Designing a nanobody against a SiaC family phosphoprotein domain

The target is a SiaC family regulatory phosphoprotein domain-containing protein from Salinivirgaceae. The binder is a nanobody, a single antibody domain that reaches its target mainly through three loops, CDR1, CDR2 and CDR3. Residues are numbered sequentially along each chain, not by an antibody scheme. The structures and the binding outcomes in these notes were all computed; none was measured in an experiment.

Target sequence: MKPLTIKATRQSPEIYLDAEDGIMKFTGKSRPEDALLFYEPVITWIKQYANNPQPQTKVVFNLEYFNSSTTKVFKSFFECLCQIKEQAKALIIEWHYHEDDEDMQDVGEELASLYGLPFTFIAYNS

Starting nanobody sequence: DVQLQASGGGSVQAGGSLRLSCVASQNISNVTLLGWYRQVPGSQRERVALILPFGTRYAGSVEGRFTISRDNAKNSIYLQMNNLKPEDSAVYYCRARFGTFYWGQGTQVTVSS

A model of the two together, with the target as the first chain:
Amino acid sequence: MKPLTIKATRQSPEIYLDAEDGIMKFTGKSRPEDALLFYEPVITWIKQYANNPQPQTKVVFNLEYFNSSTTKVFKSFFECLCQIKEQAKALIIEWHYHEDDEDMQDVGEELASLYGLPFTFIAYNS
Amino acid sequence: DVQLQASGGGSVQAGGSLRLSCVASQNISNVTLLGWYRQVPGSQRERVALILPFGTRYAGSVEGRFTISRDNAKNSIYLQMNNLKPEDSAVYYCRARFGTFYWGQGTQVTVSS
């Protein structure tokens, strides 16, 4: 599979997906005008990767904010992560949040609980 | 700039009910983080009820008695408070995240025994 790289904008995150290294990274803010259109290639890529994942997959979320339309798209993404976990492959999920941002910490905790996924919570202060 | 106008507070006897309302000056349809907080003088504000992207969360002391909701068509957030107790007396503040946090001015709830 080809790597997928998307540059950040004011309204959309930087995204880096690499099947060979088993790496998925999301950084920034997610409030695209058309979330389905923006995330379509990302979800397609992740569904394909989840069919034959690497022995270890690392997913890094460093999101400052995301809107409700992004939330709907993320359902498909987290279902794919559950599929990887069910294949007995190693799955490392890092949830980064600013130490003063209790809301984003709560969001990460909600997602981990809802999908039964192992999150590592990483607070930062810059 | 976003303004939040909270209302619906008042005095009620223990066991009674109140419904708080909070109207936003901007559209809330795409806002995923909304909440009600309360504060007793001399204490920190505490989270009472939150709307999160995938559900709701309540303080243990109010779970089963309070219900948070939203009406996107009216740009409004509500807190239905049932079976009120004297310890629920506080100033209640709504909060919304439109990229950054915005607070309402607060509405007083007083519960007498």

In the starting model, the nanobody sat against a target helix rich in acidic residues, including Asp103, Asp106, Glu109 and Glu110, and against the nearby stretch from Glu64 to Thr71. From CDR1, Asn30 and Thr32 hydrogen-bonded around the target's Phe66 and Ser68, while Leu33 packed on Asp103. From CDR2, Phe54 lay against Thr71, Glu110, Leu111 and Leu114, and Arg57 formed salt bridges with Asp106 and Glu109. From CDR3, Arg95 and Arg97 paired with target aspartates. This design was the first baseline. A mutant replaced the baseline only if it was predicted to bind better.

1. The first mutant was V31Y/R57D/G99S. In the baseline, binder Val31 had no steady target contact, Arg57 bridged Asp106 and Glu109, and Gly99 only grazed Tyr65. Predicted binding was far weaker, and the baseline stayed. The model could not place this mutant reliably, so no new contacts can be read. A likely factor is R57D, which set a negative charge before target acids, though the three substitutions were not separated.

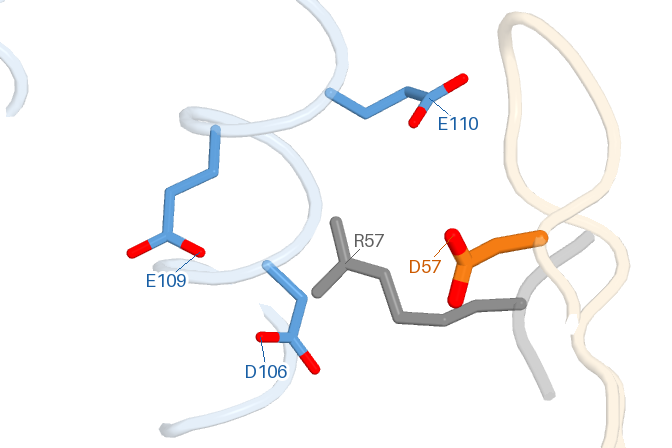
Close-up of R57D, with the old side chain in gray, the new one in orange and the target's Asp106, Glu109 and Glu110 in blue. In every panel, a dashed line is a polar contact in that particular model; the discussion ignores those that don't recur across predictions.

2. Next came L52Y/R57H. Binder Leu52 packed on the target's Asp106 and Glu110, next to the Arg57 salt bridges. The pair was predicted to be very harmful, and the baseline was kept. Again there was no dependable pose. Histidine is often uncharged near neutral pH, so it may have paired poorly with the acids, but L52Y could equally be to blame.

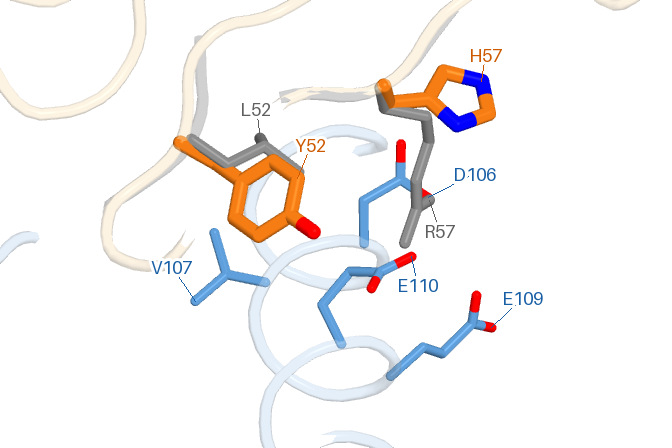
Close-up of L52Y and R57H, with the target's Asp106, Val107, Glu109 and Glu110.

3. The mutant F54I/R57W changed two neighbors in CDR2: Phe54, packed on Thr71, Glu110, Leu111 and Leu114 of the target, and Arg57, paired with Asp106 and Glu109. The modelled interaction became far weaker, and the baseline did not change. The binder's position was too uncertain to list contacts. Tryptophan carries no charge to answer the acids, which probably hurt; the share due to F54I is unknown.

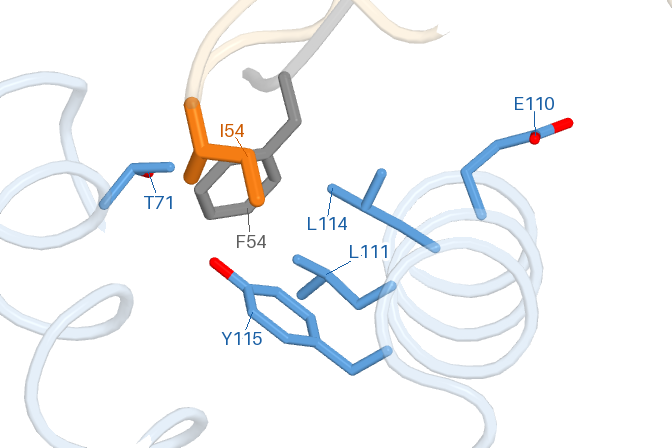
Close-up of F54I, with the target's Thr71, Glu110, Leu111, Leu114 and Tyr115.

4. In R57K/G99D, one substitution fell on the Arg57 that bridged Asp106 and Glu109, the other on Gly99, which just brushed the target's Tyr65. This mutant was predicted to bind better and became the baseline, carrying both substitutions forward. Lys57 held the salt bridge with Asp106 but not the one with Glu109, while Asp99 formed a new one with the target's Arg31. That added charge pair plausibly helped, although the two changes were made together.

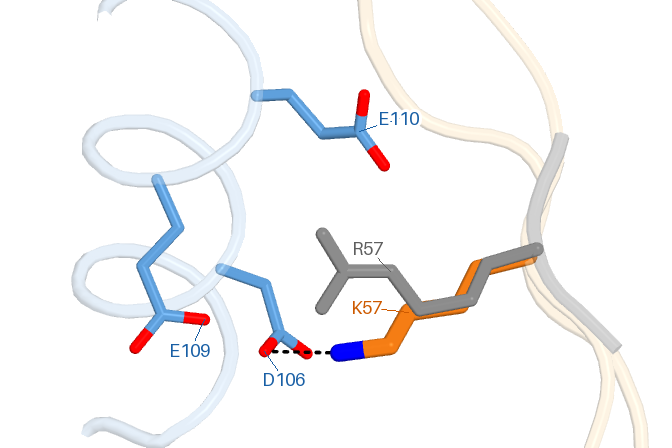
Close-up of R57K, with the target's Asp106, Glu109 and Glu110.

5. R97G was a single substitution in CDR3. Arg97 formed salt bridges with the target's Asp101 and Asp103 and hydrogen-bonded to the backbone of Glu64. Without it, predicted binding was much weaker, and the baseline stood. No reliable pose came back. Glycine has no side chain to replace any of those contacts, which fits the size of the loss.

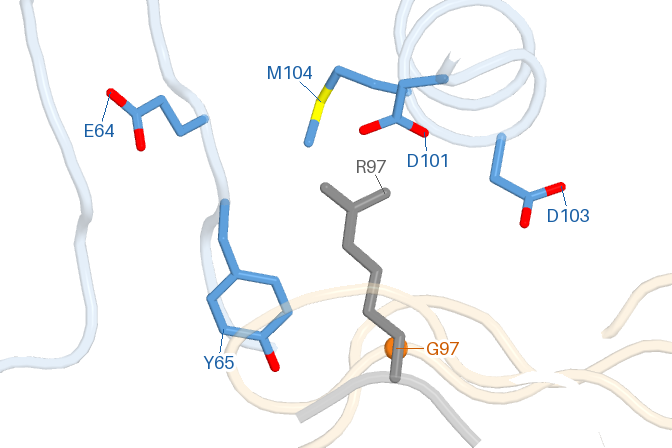
Close-up of R97G, with the target's Glu64, Tyr65, Asp101, Asp103 and Met104.

6. L33K/R95Q/F98A touched two loops. Leu33 packed on the target's Asp103, Arg95 formed a salt bridge with the same residue, and Phe98 made only slight contact with Tyr65. The combination was predicted to bind worse, so the baseline remained. Lys33 did gain a salt bridge with Asp103, but Gln95 hardly reached it, and Asn30 and Thr32 lost hydrogen bonds to Ser68 and Phe66. Glutamine's lack of charge may explain part of the loss; the trial cannot divide the blame.

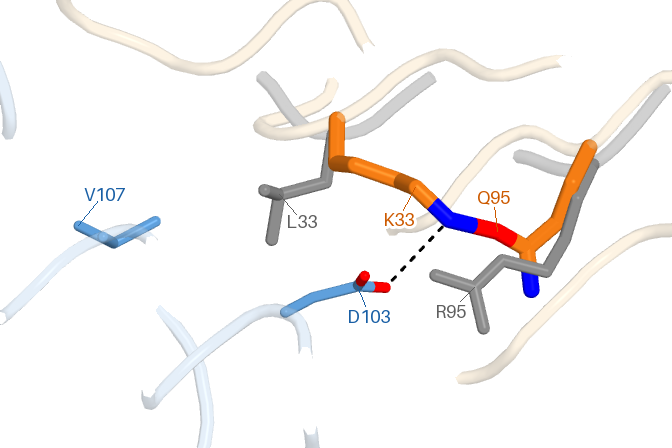
Close-up of L33K and R95Q, with the target's Asp103 and Val107.

7. S29D altered a CDR1 residue that lay at the edge of the interface, with little more than a glancing contact to the target's Ser68. The substitution was predicted to be harmless: binding came out about the same, and the baseline was left as it was. Asp29 made the same marginal contact, so its new charge probably had little to act on.

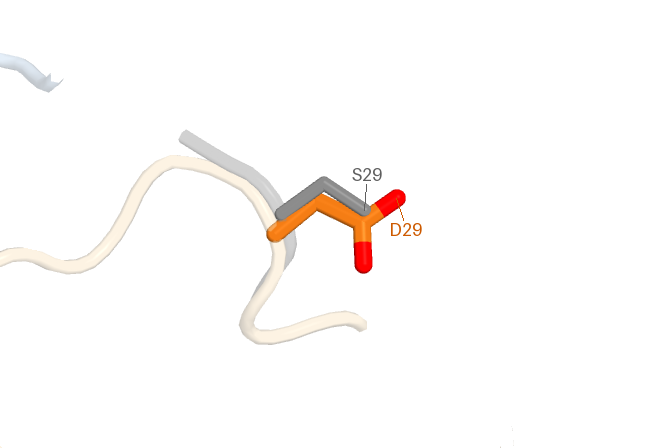
Close-up of S29D, with no target residue close enough to be drawn.

8. T32D/F54W/F101W spanned all three loops. Thr32 hydrogen-bonded to the backbone of the target's Phe66 and packed on Asn67 and Ser68; Phe54 packed on Thr71, Leu111 and Leu114; Phe101 packed on Asp103. The mutant was predicted to bind far worse, and the baseline held. With no trustworthy pose, the contacts cannot say which change did the damage. Tryptophan's extra bulk at 54 is one possible cause.

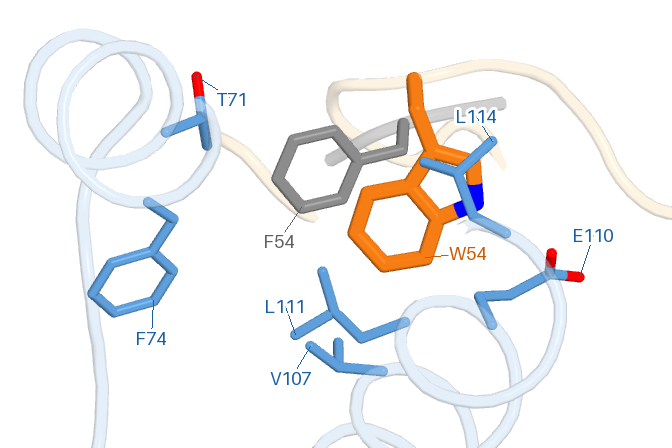
Close-up of F54W, with the variant laid onto the earlier design's pose and the target's Thr71, Phe74, Val107, Glu110, Leu111 and Leu114.

9. N30L/R97I replaced two polar residues with greasy ones. Asn30 packed on the target's Asn67 and made several hydrogen bonds with Ser68, while Arg97 paired with Asp101 and Asp103. The predicted interaction was drastically weaker, and the baseline was retained. The model settled on no clear pose. Isoleucine cannot form salt bridges, a likely cause given the result of R97G alone; the effect of N30L remains open.

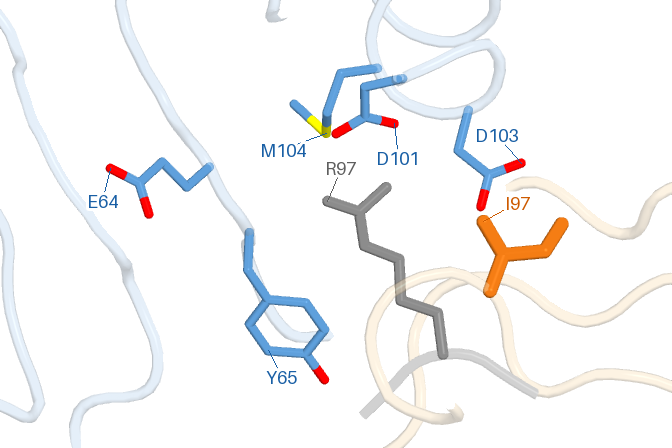
Close-up of R97I, with the variant laid onto the earlier design's pose and the target's Glu64, Tyr65, Asp101, Asp103 and Met104.

10. T32N/G55H paired a CDR1 change with a CDR2 change. Thr32 hydrogen-bonded to the backbone of the target's Phe66, and Gly55 had no steady contact. Predicted binding was stronger, and both substitutions entered the baseline. Asn32 hydrogen-bonded to the backbones of Phe66 and Asn67 and to Ser68 and Thr71; His55 packed on Glu110 and hydrogen-bonded to it. Asp99 also gained a salt bridge with the target's Lys29. The extra polar contacts probably helped, but the two changes cannot be ranked.

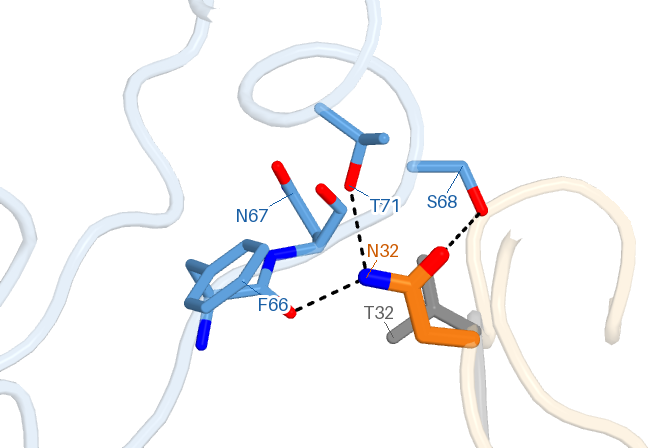
Close-up of T32N, with the target's Phe66, Asn67, Ser68 and Thr71.

11. F54Y tested position 54 alone, where Phe54 packed on the target's Thr71, Glu110, Leu111 and Leu114 and its backbone hydrogen-bonded to Glu110. The substitution was predicted to be severely harmful, and the baseline stayed in place. The binder shifted to a different pose, with Tyr54 packed on Ser113. Tyrosine adds only a hydroxyl, so that polar group may be a poor match for a spot lined by two leucines.

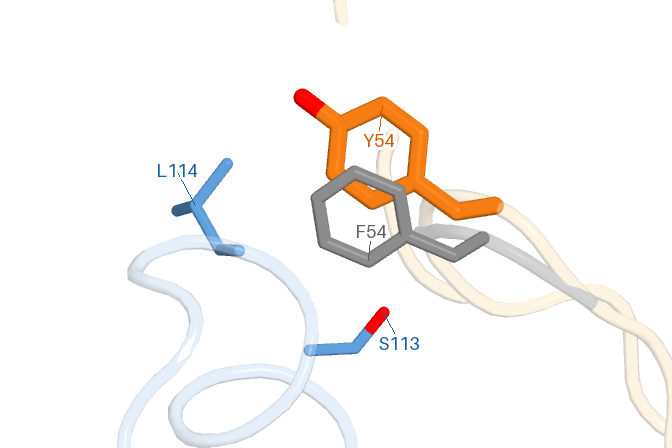
Close-up of F54Y, with the old binder laid onto the new pose and the target's Ser113 and Leu114.

12. L33V trimmed a CDR1 side chain that packed on the target's Asp103 and Val107. Alone, this substitution was predicted to be helpful, and Val33 joined the baseline. The contacts do not explain why: Val33 still packed on Asp103 but no longer on Val107, and a backbone hydrogen bond from Phe98 to Tyr65 was lost. Valine's smaller size may suit the space better, but that is only a guess.

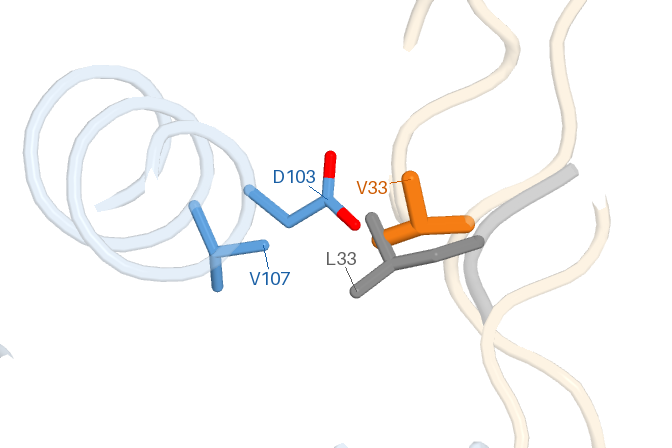
Close-up of L33V, with the target's Asp103 and Val107.

13. N30Q/R97V returned to two residues seen before: Asn30, hydrogen-bonded to the target's Ser68 and Ser69, and Arg97, bridging Asp101 and Asp103. The mutant was predicted to bind worse, and the baseline was unchanged. Gln30 kept a good set of hydrogen bonds around Asn67, Ser68 and Ser69, whereas Val97 merely grazed Tyr65 and Asp103. The lost charge at 97 is therefore the likelier cause.

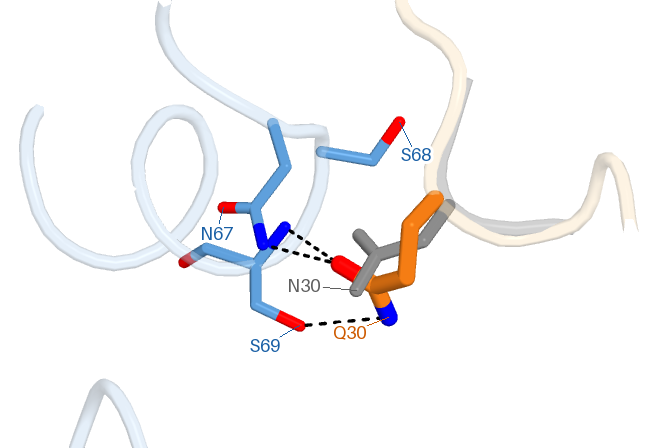
Close-up of N30Q, with the target's Asn67, Ser68 and Ser69.

14. R95K swapped one basic residue for another at the site of the salt bridge with the target's Asp103. Predicted binding was essentially unchanged, so the baseline kept Arg95. Lys95 formed the same salt bridge, which suggests that a positive charge matters more here than the exact side chain.

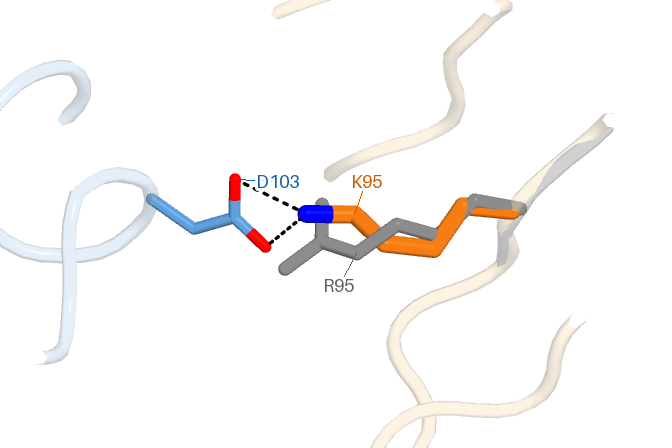
Close-up of R95K, with the target's Asp103.

15. R95L/R97S removed both CDR3 arginines, one paired with the target's Asp103, the other with Asp101 and Asp103. The modelled interaction was very much weaker, and the baseline survived. No pose could be relied on. Neither leucine nor serine can balance the aspartates' charge, the probable reason, though this trial does not show how much each arginine contributed.

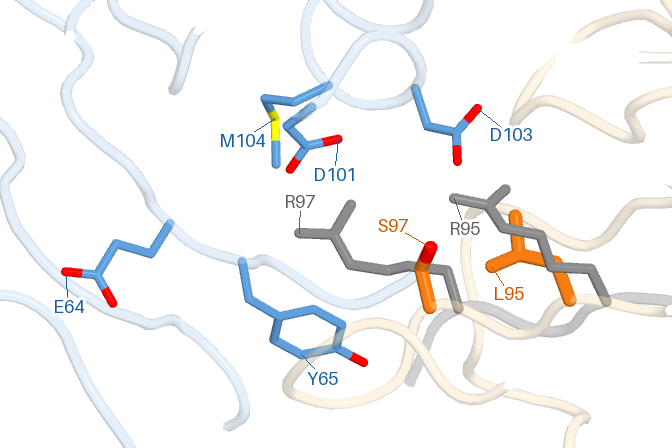
Close-up of R97S and R95L, with the target's Glu64, Tyr65, Asp101, Asp103 and Met104.

16. N30S/L50N/F101K changed one residue in each loop. Asn30 packed on the target's Asn67 and hydrogen-bonded to Ser68 and Ser69, Leu50 packed on Asp106, and Phe101 lightly touched Asp101 and Asp103. The mutant was predicted to bind better, and all three substitutions were taken into the baseline. Ser30 kept only a backbone hydrogen bond with Ser68, and Asn50 scarcely met the target, but Lys101 hydrogen-bonded to the backbone of Asp100. A positive side chain near several aspartates is a reasonable explanation, yet no single change can be credited.

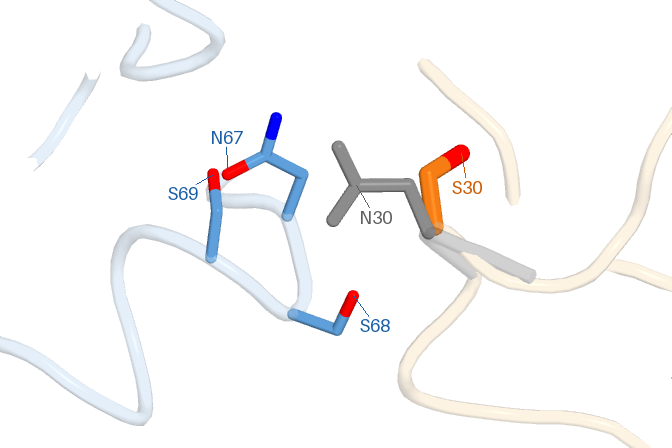
Close-up of N30S, with the target's Asn67, Ser68 and Ser69.

That last mutant was the best design overall, and its predicted binding was far stronger than that of the starting nanobody. It combined N30S, T32N, L33V, L50N, G55H, R57K, G99D and F101K.

Final nanobody sequence: DVQLQASGGGSVQAGGSLRLSCVASQNISSVNVLGWYRQVPGSQRERVANILPFHTKYAGSVEGRFTISRDNAKNSIYLQMNNLKPEDSAVYYCRARFDTKYWGQGTQVTVSS

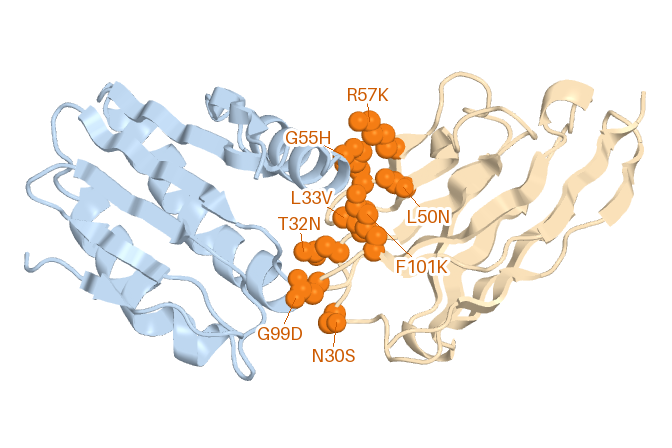
The whole final complex, with the target in pale blue, the binder in pale orange and the side chains that differ from the start as orange spheres.

What this target wants from a binder

The predictions favor positive charge facing the target's acidic residues. Arg97 looks most important: glycine alone was very harmful, and every mutant with isoleucine, valine or serine there was also predicted to bind worse. Position 95 accepted arginine or lysine opposite Asp103, while the mutants with glutamine or leucine did poorly in combination with other changes. Position 57 worked with arginine or lysine near Asp106; aspartate, histidine and tryptophan appeared only in failing combinations.

Phenylalanine is favored at 54, against Thr71, Leu111 and Leu114. Tyrosine failed there on its own, and isoleucine and tryptophan failed alongside other changes. At 33, a small greasy valine was preferred to leucine.

Elsewhere the evidence is shared between substitutions. Asparagine at 32 and histidine at 55 arrived together and added hydrogen bonds near Phe66 to Thr71 and at Glu110. Aspartate at 99 suits the target's basic Lys29 and Arg31, and lysine at 101 suits the aspartates near Asp100. Position 30 tolerated serine within a successful mutant, so its side-chain hydrogen bonds may be dispensable. The main things to avoid are losing the positive charges at 95 and 97, placing an acid at 57, and altering Phe54.